# Ranking minibinder variants against a HigB family toxin

The starting design is a 90-residue, mostly helical minibinder set against a type II toxin-antitoxin system HigB family toxin from Alphaproteobacteria. Its first helix lies along a target helix, its third and fourth helices reach the target's sheet, and a short strand pairs with the sheet's edge. The structures and all effects on binding are a prediction model's presumably reasonable guesses, not measurements.

Target: MGTCCLRSCVRSLAPSVERWYALVKAANWTSTGDVQKAAPRAKVLNSERVRFEIAGGDFRLVAAFDFRRQIAFVKFVGTHAEYDRIDALTVSHF

Starting design: ESNEKKVDKYLKLALNASPKDQIRLAKKLHEYTVKDAKELGYDDDVLKEIEKRWNSFKEVAKNPKDKNYRLKLMKQIQLMHVVFLRRKNQ

Backbone model:
Amino acid sequence: MGTCCLRSCVRSLAPSVERWYALVKAANWTSTGDVQKAAPRAKVLNSERVRFEIAGGDFRLVAAFDFRRQIAFVKFVGTHAEYDRIDALTVSHF
Amino acid sequence: ESNEKKVDKYLKLALNASPKDQIRLAKKLHEYTVKDAKELGYDDDVLKEIEKRWNSFKEVAKNPKDKNYRLKLMKQIQLMHVVFLRRKNQ
């Protein structure tokens, strides 16, 4: 029961991505500490990378924040199982 | 309509489209992302990063027979998405 159906996961992904985007876009974050306060279920990985749970926890999103340049890049999107197999500190899926 | 609003629009459209339309919509998302980055004054290393993400999308789009094609396209659209924070508090 812990395995997400691919078709169901795809349908829930879009609204969750939109919510994640709205959260990050509206924020005035200057550090990963600010990110953690705003998203208590997120996990700060280092001074620039944060792992988020999206689509009801079925997916993981890793973002790298450059707070000086004021930009955020998504570095990884995948299922929980896929996330367990990568190095979140170095992953880049592009 | 501003480049920011165009990026928001095409992200939403691309995430909610079938694969047939996603390629066209993702191309628009890429184009407006580049325009927005330039308007905000981001330099060539940011533009190169945006281009790498578009190239990765195109590579996935070449494999429509992949049984995970729809999911892979969705992931790539999300990876293409760059959040520019500069316009709030410089």
């Amino acid at each position: 029961m812990g395995t997400c159906c691919l078709r169901s996961c795809v349908r829930s992904l879009a609204p969750s991505v939109e919510r994640w985007y709205a959260l990050v876009k509206a924020a005035n974050w200057t550090s990963t500490g600010d990110v953690q306060k705003a998203a208590p279920r997120a996990k700060v990985l280092n001074s620039e990378r944060v792992r988020f749970e999206i689509a009801g926890g079925d997916f993981r999103l890793v973002a790298a924040f450059d707070f000086r340049r004021q930009i955020a890049f998504v570095k990884f999107v995948g299922t929980h199982a896929e996330y367990d197999r990568i190095d979140a500190l170095t992953v880049s899926h592009f | 309509e501003s480049n920011e609003k165009k990026v928001d629009k095409y992200l939403k459209l691309a995430l909610n489209a079938s694969p047939k339309d996603q390629i066209r919509l993702a191309k628009k998302l890429h184009e407006y992302t580049v325009k927005d980055a330039k308007e905000l004054g981001y330099d060539d290393d940011v533009l190169k990063e945006i281009e790498k993400r578009w190239n990765s999308f195109k590579e996935v789009a070449k494999n429509p027979k992949d049984k995970n094609y729809r999911l892979k396209l969705m992931k790539q659209i999300q990876l293409m998405h760059v959040v520019f924070l500069r316009r709030k508090n410089q």

Binder Leu11 and Leu15 rest on the target helix, while binder Glu4 and Asp8 form salt bridges with target Lys25. The backbones of binder Val83 and Leu85 hydrogen-bond to those of target Ala72 and Gln70. Below, residues belong to the binder unless marked as the target's. Each mutant is built from, and compared with, the best design so far.

## The strand and the interface rim

Mutant 1 combines Y42T, R70Q and R86M and comes out level in the prediction. Thr42 gives up the loop tyrosine's hydrogen bonds to the backbone of target Arg69 and Gln70, along with its packing. Meanwhile, binder Gln70 reaches target Val10 and Met86 settles on target Gln70, so gains may offset losses. The starting design stays.

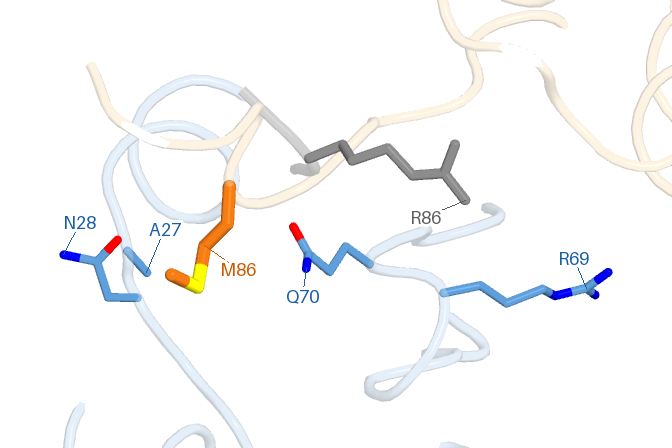
R86M near target Arg69 and Gln70, with the old side chain gray, the new one orange and target residues blue. Throughout, dashed lines are the polar contacts of just the one model drawn; the discussion ignores those that don't recur across predictions.

Mutant 2, R70P alone, is predicted to be harmless. Arg70 in helix 4 has no lasting target contact, and proline only grazes target Val10. The edit is not kept.

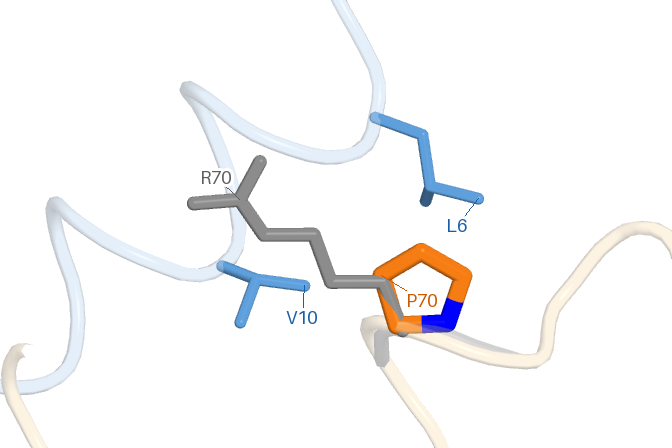
R70P beside target Leu6 and Val10.

With K75Y, V83Q and K88L, mutant 3 comes out behind in the prediction. Tyr75 trades a salt bridge to target Glu82 for hydrogen bonds and broader packing, while Leu88 loses the lysine's hold on target Ala26. Gln83 preserves the strand pairing but leaves target Trp20. A polar amide may suit this hydrophobic spot poorly, though the edits cannot be separated.

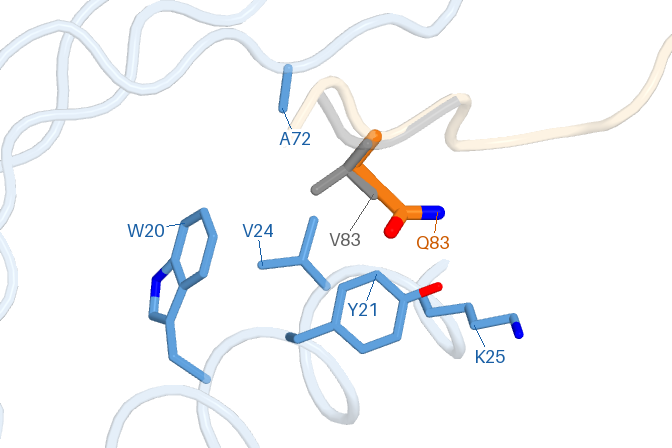
V83Q among target Trp20, Tyr21, Val24 and Ala72.

Mutant 4 carries L13K, D36Y and D45E, a set predicted to be harmless and left aside. Positions 13 and 36 make no steady contact before or after. In helix 3, Glu45 retains the negative charge and the salt bridge to target Arg69.

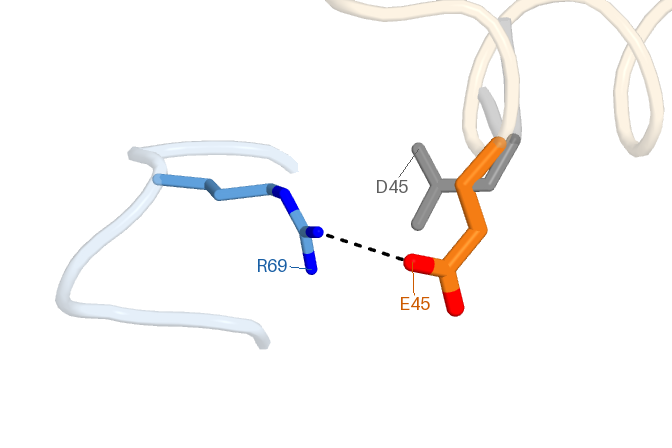
D45E opposite target Arg69.

## Side chains over the target's sheet

Mutant 5 brings together R70P, Q78I and L85M, and comes out far ahead in the prediction. In helix 4, Ile78 meets target Val17 and Val77 as glutamine did, but offers them a wholly nonpolar side chain. Met85, just past the strand, keeps leucine's contacts and extends to target Phe65. Since R70P alone changes little, better hydrophobic packing at 78, 85 or both is the likely cause. All three edits carry forward.

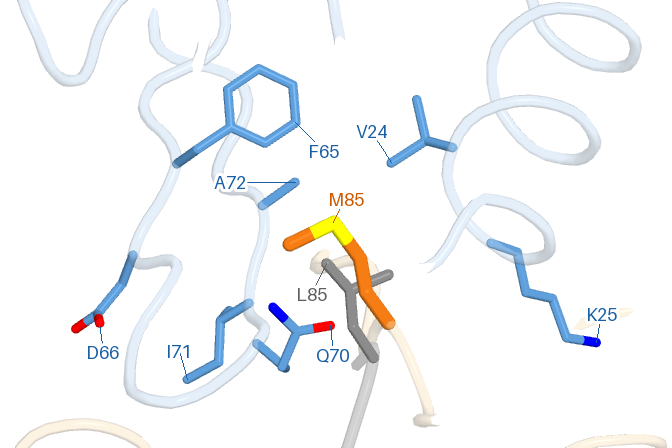
L85M with target Val24, Phe65, Gln70 and Ile71.

R53M, the only edit in mutant 6, is predicted to be helpful. Arg53 in helix 3 lies against target Phe73 and Phe94, but its charge sits close to target Lys75. Methionine keeps both aromatic contacts, and relief from that repulsion plausibly outweighs the lost hydrogen bond to the backbone of target Val74. Met53 joins the best design so far.

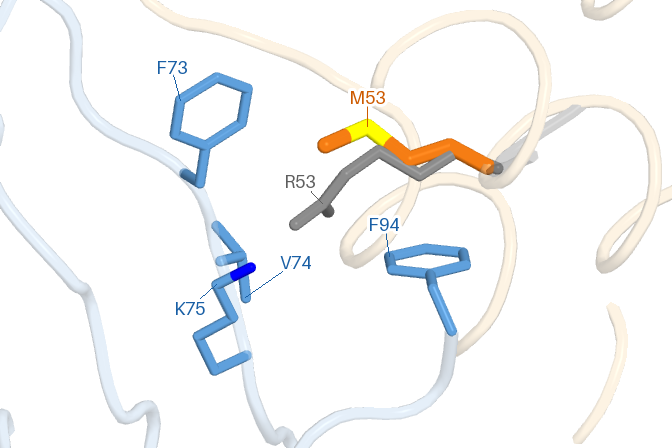
R53M beside target Phe73, Val74, Lys75 and Phe94.

Mutant 7 makes the edit F84A and falls behind in the prediction. At this strand position, either side chain only brushes target Lys25, Gln70 and Ile71, so the contacts do not explain the result. Phe84 stays.

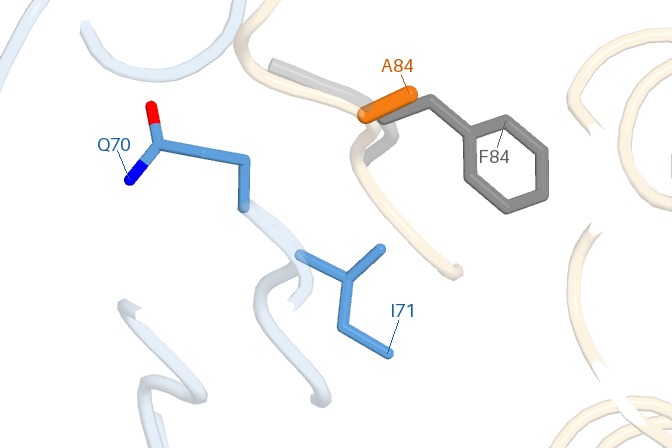
F84A next to target Gln70 and Ile71.

For mutant 8, with K12R, D45Y and H81N, the prediction is about unchanged. Arg12 has less contact with target Glu18 than lysine had, and Tyr45 replaces the salt bridge to target Arg69 with packing. Asn81, in the loop before the strand, keeps target Tyr21 but loses target Trp20. None is adopted.

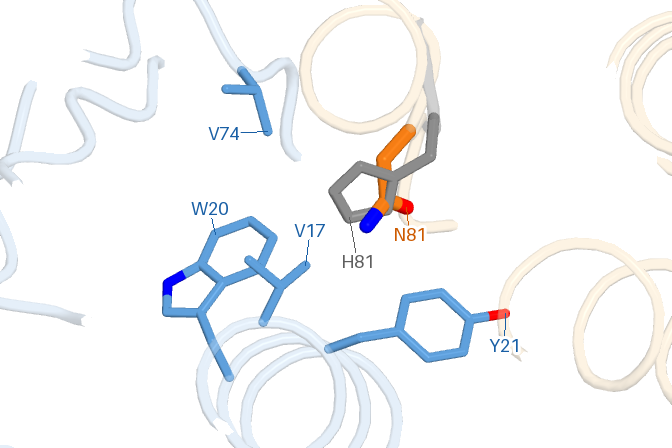
H81N near target Trp20 and Tyr21.

## The helical face and the loop into the strand

Mutant 9 tests L15I, K52L and L71R, together predicted to be harmless. Ile15 shifts from target Val17 toward target Glu18, and Leu52 sits more fully on target Phe94. Arg71 exchanges leucine's packing on target Val10 and Phe59 for contact with target Leu6 and a salt bridge to target Glu82. These trades appear to balance, and the best design so far stands.

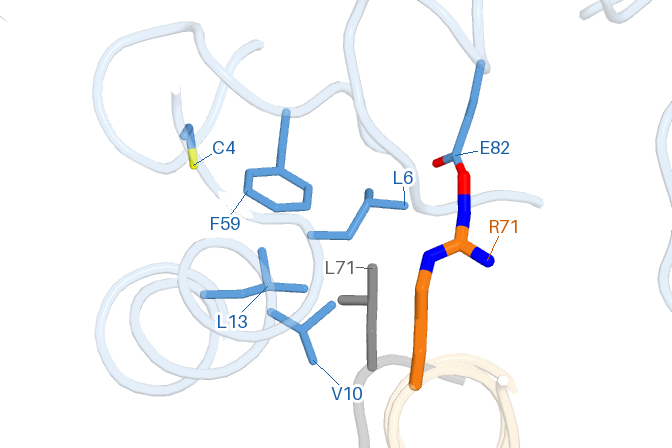
L71R with target Leu6, Val10, Phe59 and Glu82.

P19A, M53W and P70M make up mutant 10, and the combination is predicted to be harmful. Neither Ala19 nor Met70 holds a target contact. Trp53 still meets target Phe94 but loses target Phe73, suggesting that a rigid, bulky ring fits less well than flexible methionine. Replacing the prolines could also affect the binder's own shape.

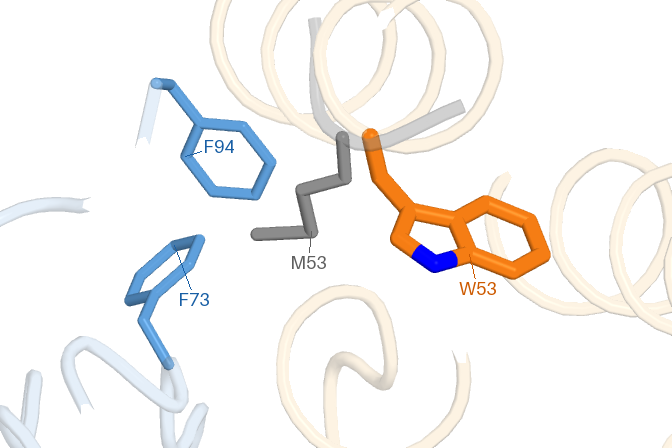
M53W against target Phe73 and Phe94.

Mutant 11, with I78W, F84S and N89H, comes out far behind in the prediction. Trp78 adds contact with target Ala14, yet Leu15 loses that same partner and Asn16 loses its hydrogen bond to target Glu18. The large ring may be crowding helix 1. Ser84 removes the phenylalanine whose loss is unfavorable in mutant 7, while His89 gives up only a faint contact with target Asn28.

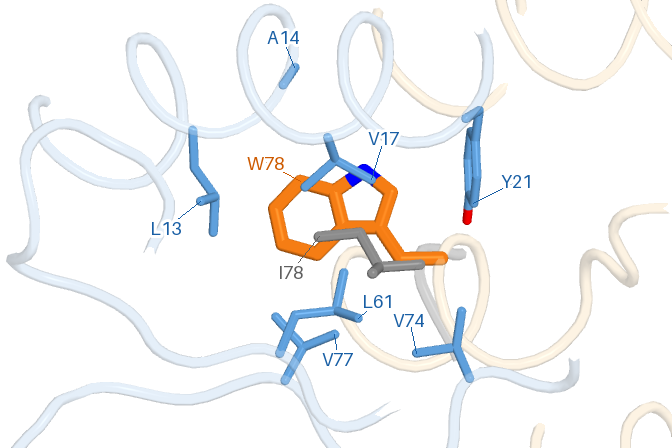
I78W among target Leu13, Ala14, Val17 and Val77.

Mutant 12 introduces L71S, H81I and R86K, and comes out ahead in the prediction. Ile81 stays on target Tyr21 and swaps target Trp20 for target Val74, forming a nonpolar bridge between the target's helix and sheet. Ser71 lets go of target Val10 and Phe59, and Lys86 only skims target Gln70. Ile81 is a plausible source of the gain, although no mutant isolates it. All three edits are kept.

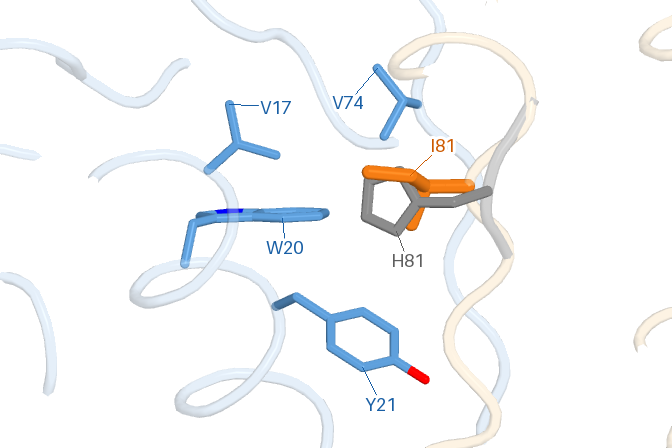
H81I with target Val17, Trp20, Tyr21 and Val74.

In mutant 13, L11F, L15F and I78V are together predicted to be harmful. Both helix 1 phenylalanines keep the leucines' partners, and Phe15 also reaches target Glu18, whose salt bridge with Lys12 disappears. The shorter Val78 no longer reaches target Leu13. Extra bulk on helix 1, an underfilled site at 78, or both could account for the drop.

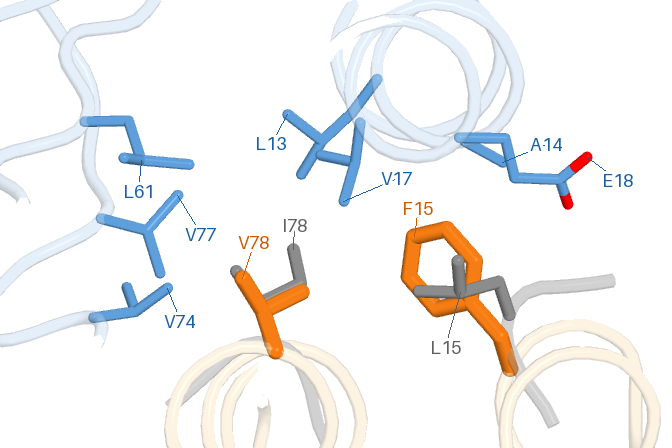
I78V and L15F near target Leu13, Ala14, Val17, Glu18 and Val77.

## Along the sheet edge

Mutant 14 is K86T, which finishes level in the prediction and is not retained. Lysine and threonine both merely graze the target around its Gln70, consistent with a loop position that contributes little.

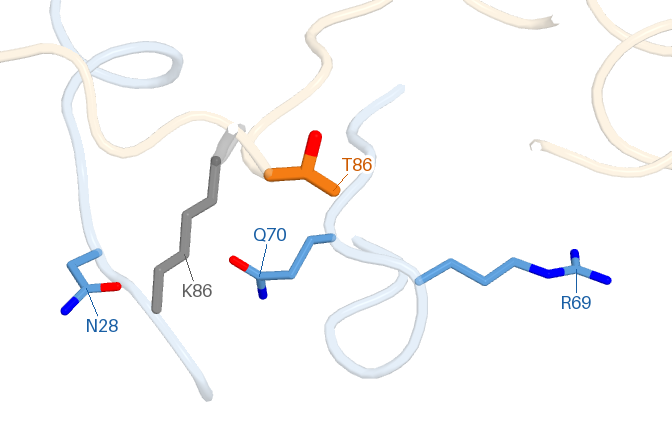
K86T beside target Asn28, Arg69 and Gln70.

Mutant 15 joins L15H, Y42L and V83I, a set predicted to be very harmful. His15 leaves target Val17 and hydrogen-bonds to the backbone of target Arg11, while helix 1 loses hydrogen bonds to target Glu18 and Tyr21. Leu42 still packs but has no hydroxyl to bond with the backbone of target Arg69 and Gln70. That loss is tolerated in mutant 1, so it may not be the whole cause. Ile83 keeps all of valine's contacts, though its added bulk could help displace helix 1.

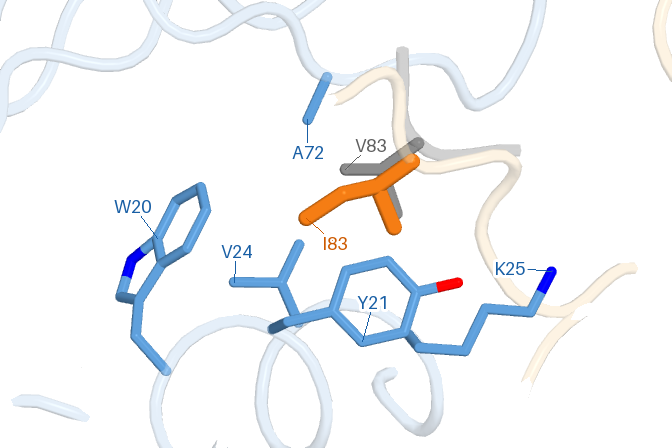
V83I among target Trp20, Tyr21, Val24, Lys25 and Ala72.

D45I, in mutant 16, is predicted to be harmless. Asp45 by now has only slight contact with target Arg69, and isoleucine packs against that residue without a clear benefit. The edit is left out.

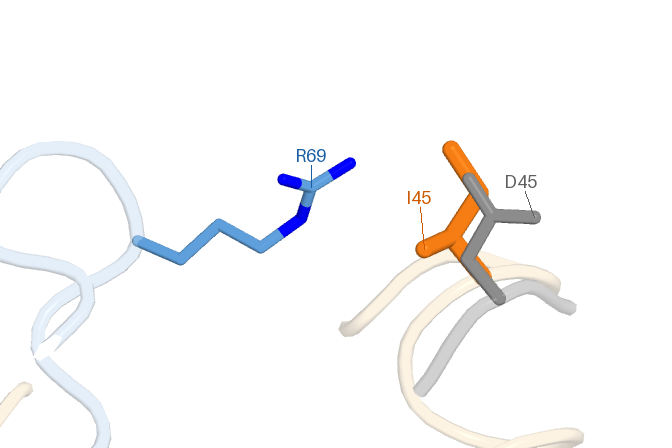
D45I next to target Arg69.

## The whole interface

The best design overall is mutant 12, far ahead of the start in the prediction and with a confidently modelled interface. It carries R53M, R70P, L71S, Q78I, H81I, L85M and R86K.

Final design: ESNEKKVDKYLKLALNASPKDQIRLAKKLHEYTVKDAKELGYDDDVLKEIEKMWNSFKEVAKNPKDKNYPSKLMKQIILMIVVFMKRKNQ

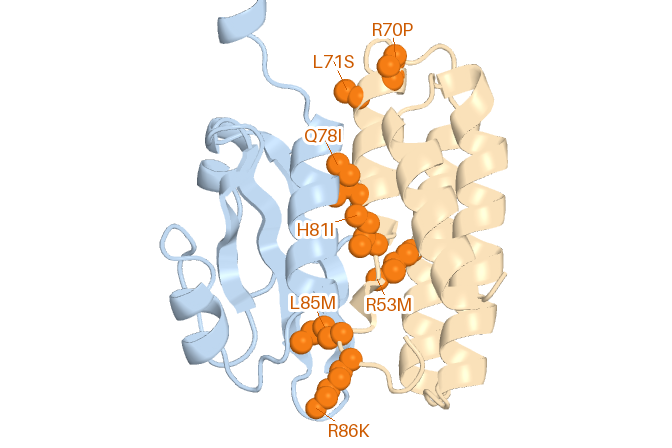
The final complex, with the target pale blue, the binder pale orange and side chains that differ from the start as orange spheres.

The predictions favor a binder that pairs with the target's sheet edge through the backbone at 83 and 85 and surrounds that pairing with medium-sized nonpolar side chains. Ile78, Ile81, Val83 and Met85 all span the target's helix and sheet, though their support comes from combined edits. Single edits support an uncharged methionine at 53, over target Phe73 and near target Lys75, and phenylalanine rather than alanine at 84. The favored design also keeps leucines at 11 and 15, flanked by polar partners for target Glu18, Tyr21 and Lys25.

Positions 45, 70, 71 and 86 appear to accept varied chemistry. The predictions disfavor arginine at 53, along with combinations that put tryptophan at 53 or 78, shorten Ile78, place rings at 15, or replace Val83 with a polar or larger residue. They favor a side chain that fits its site over one that simply touches more of the target.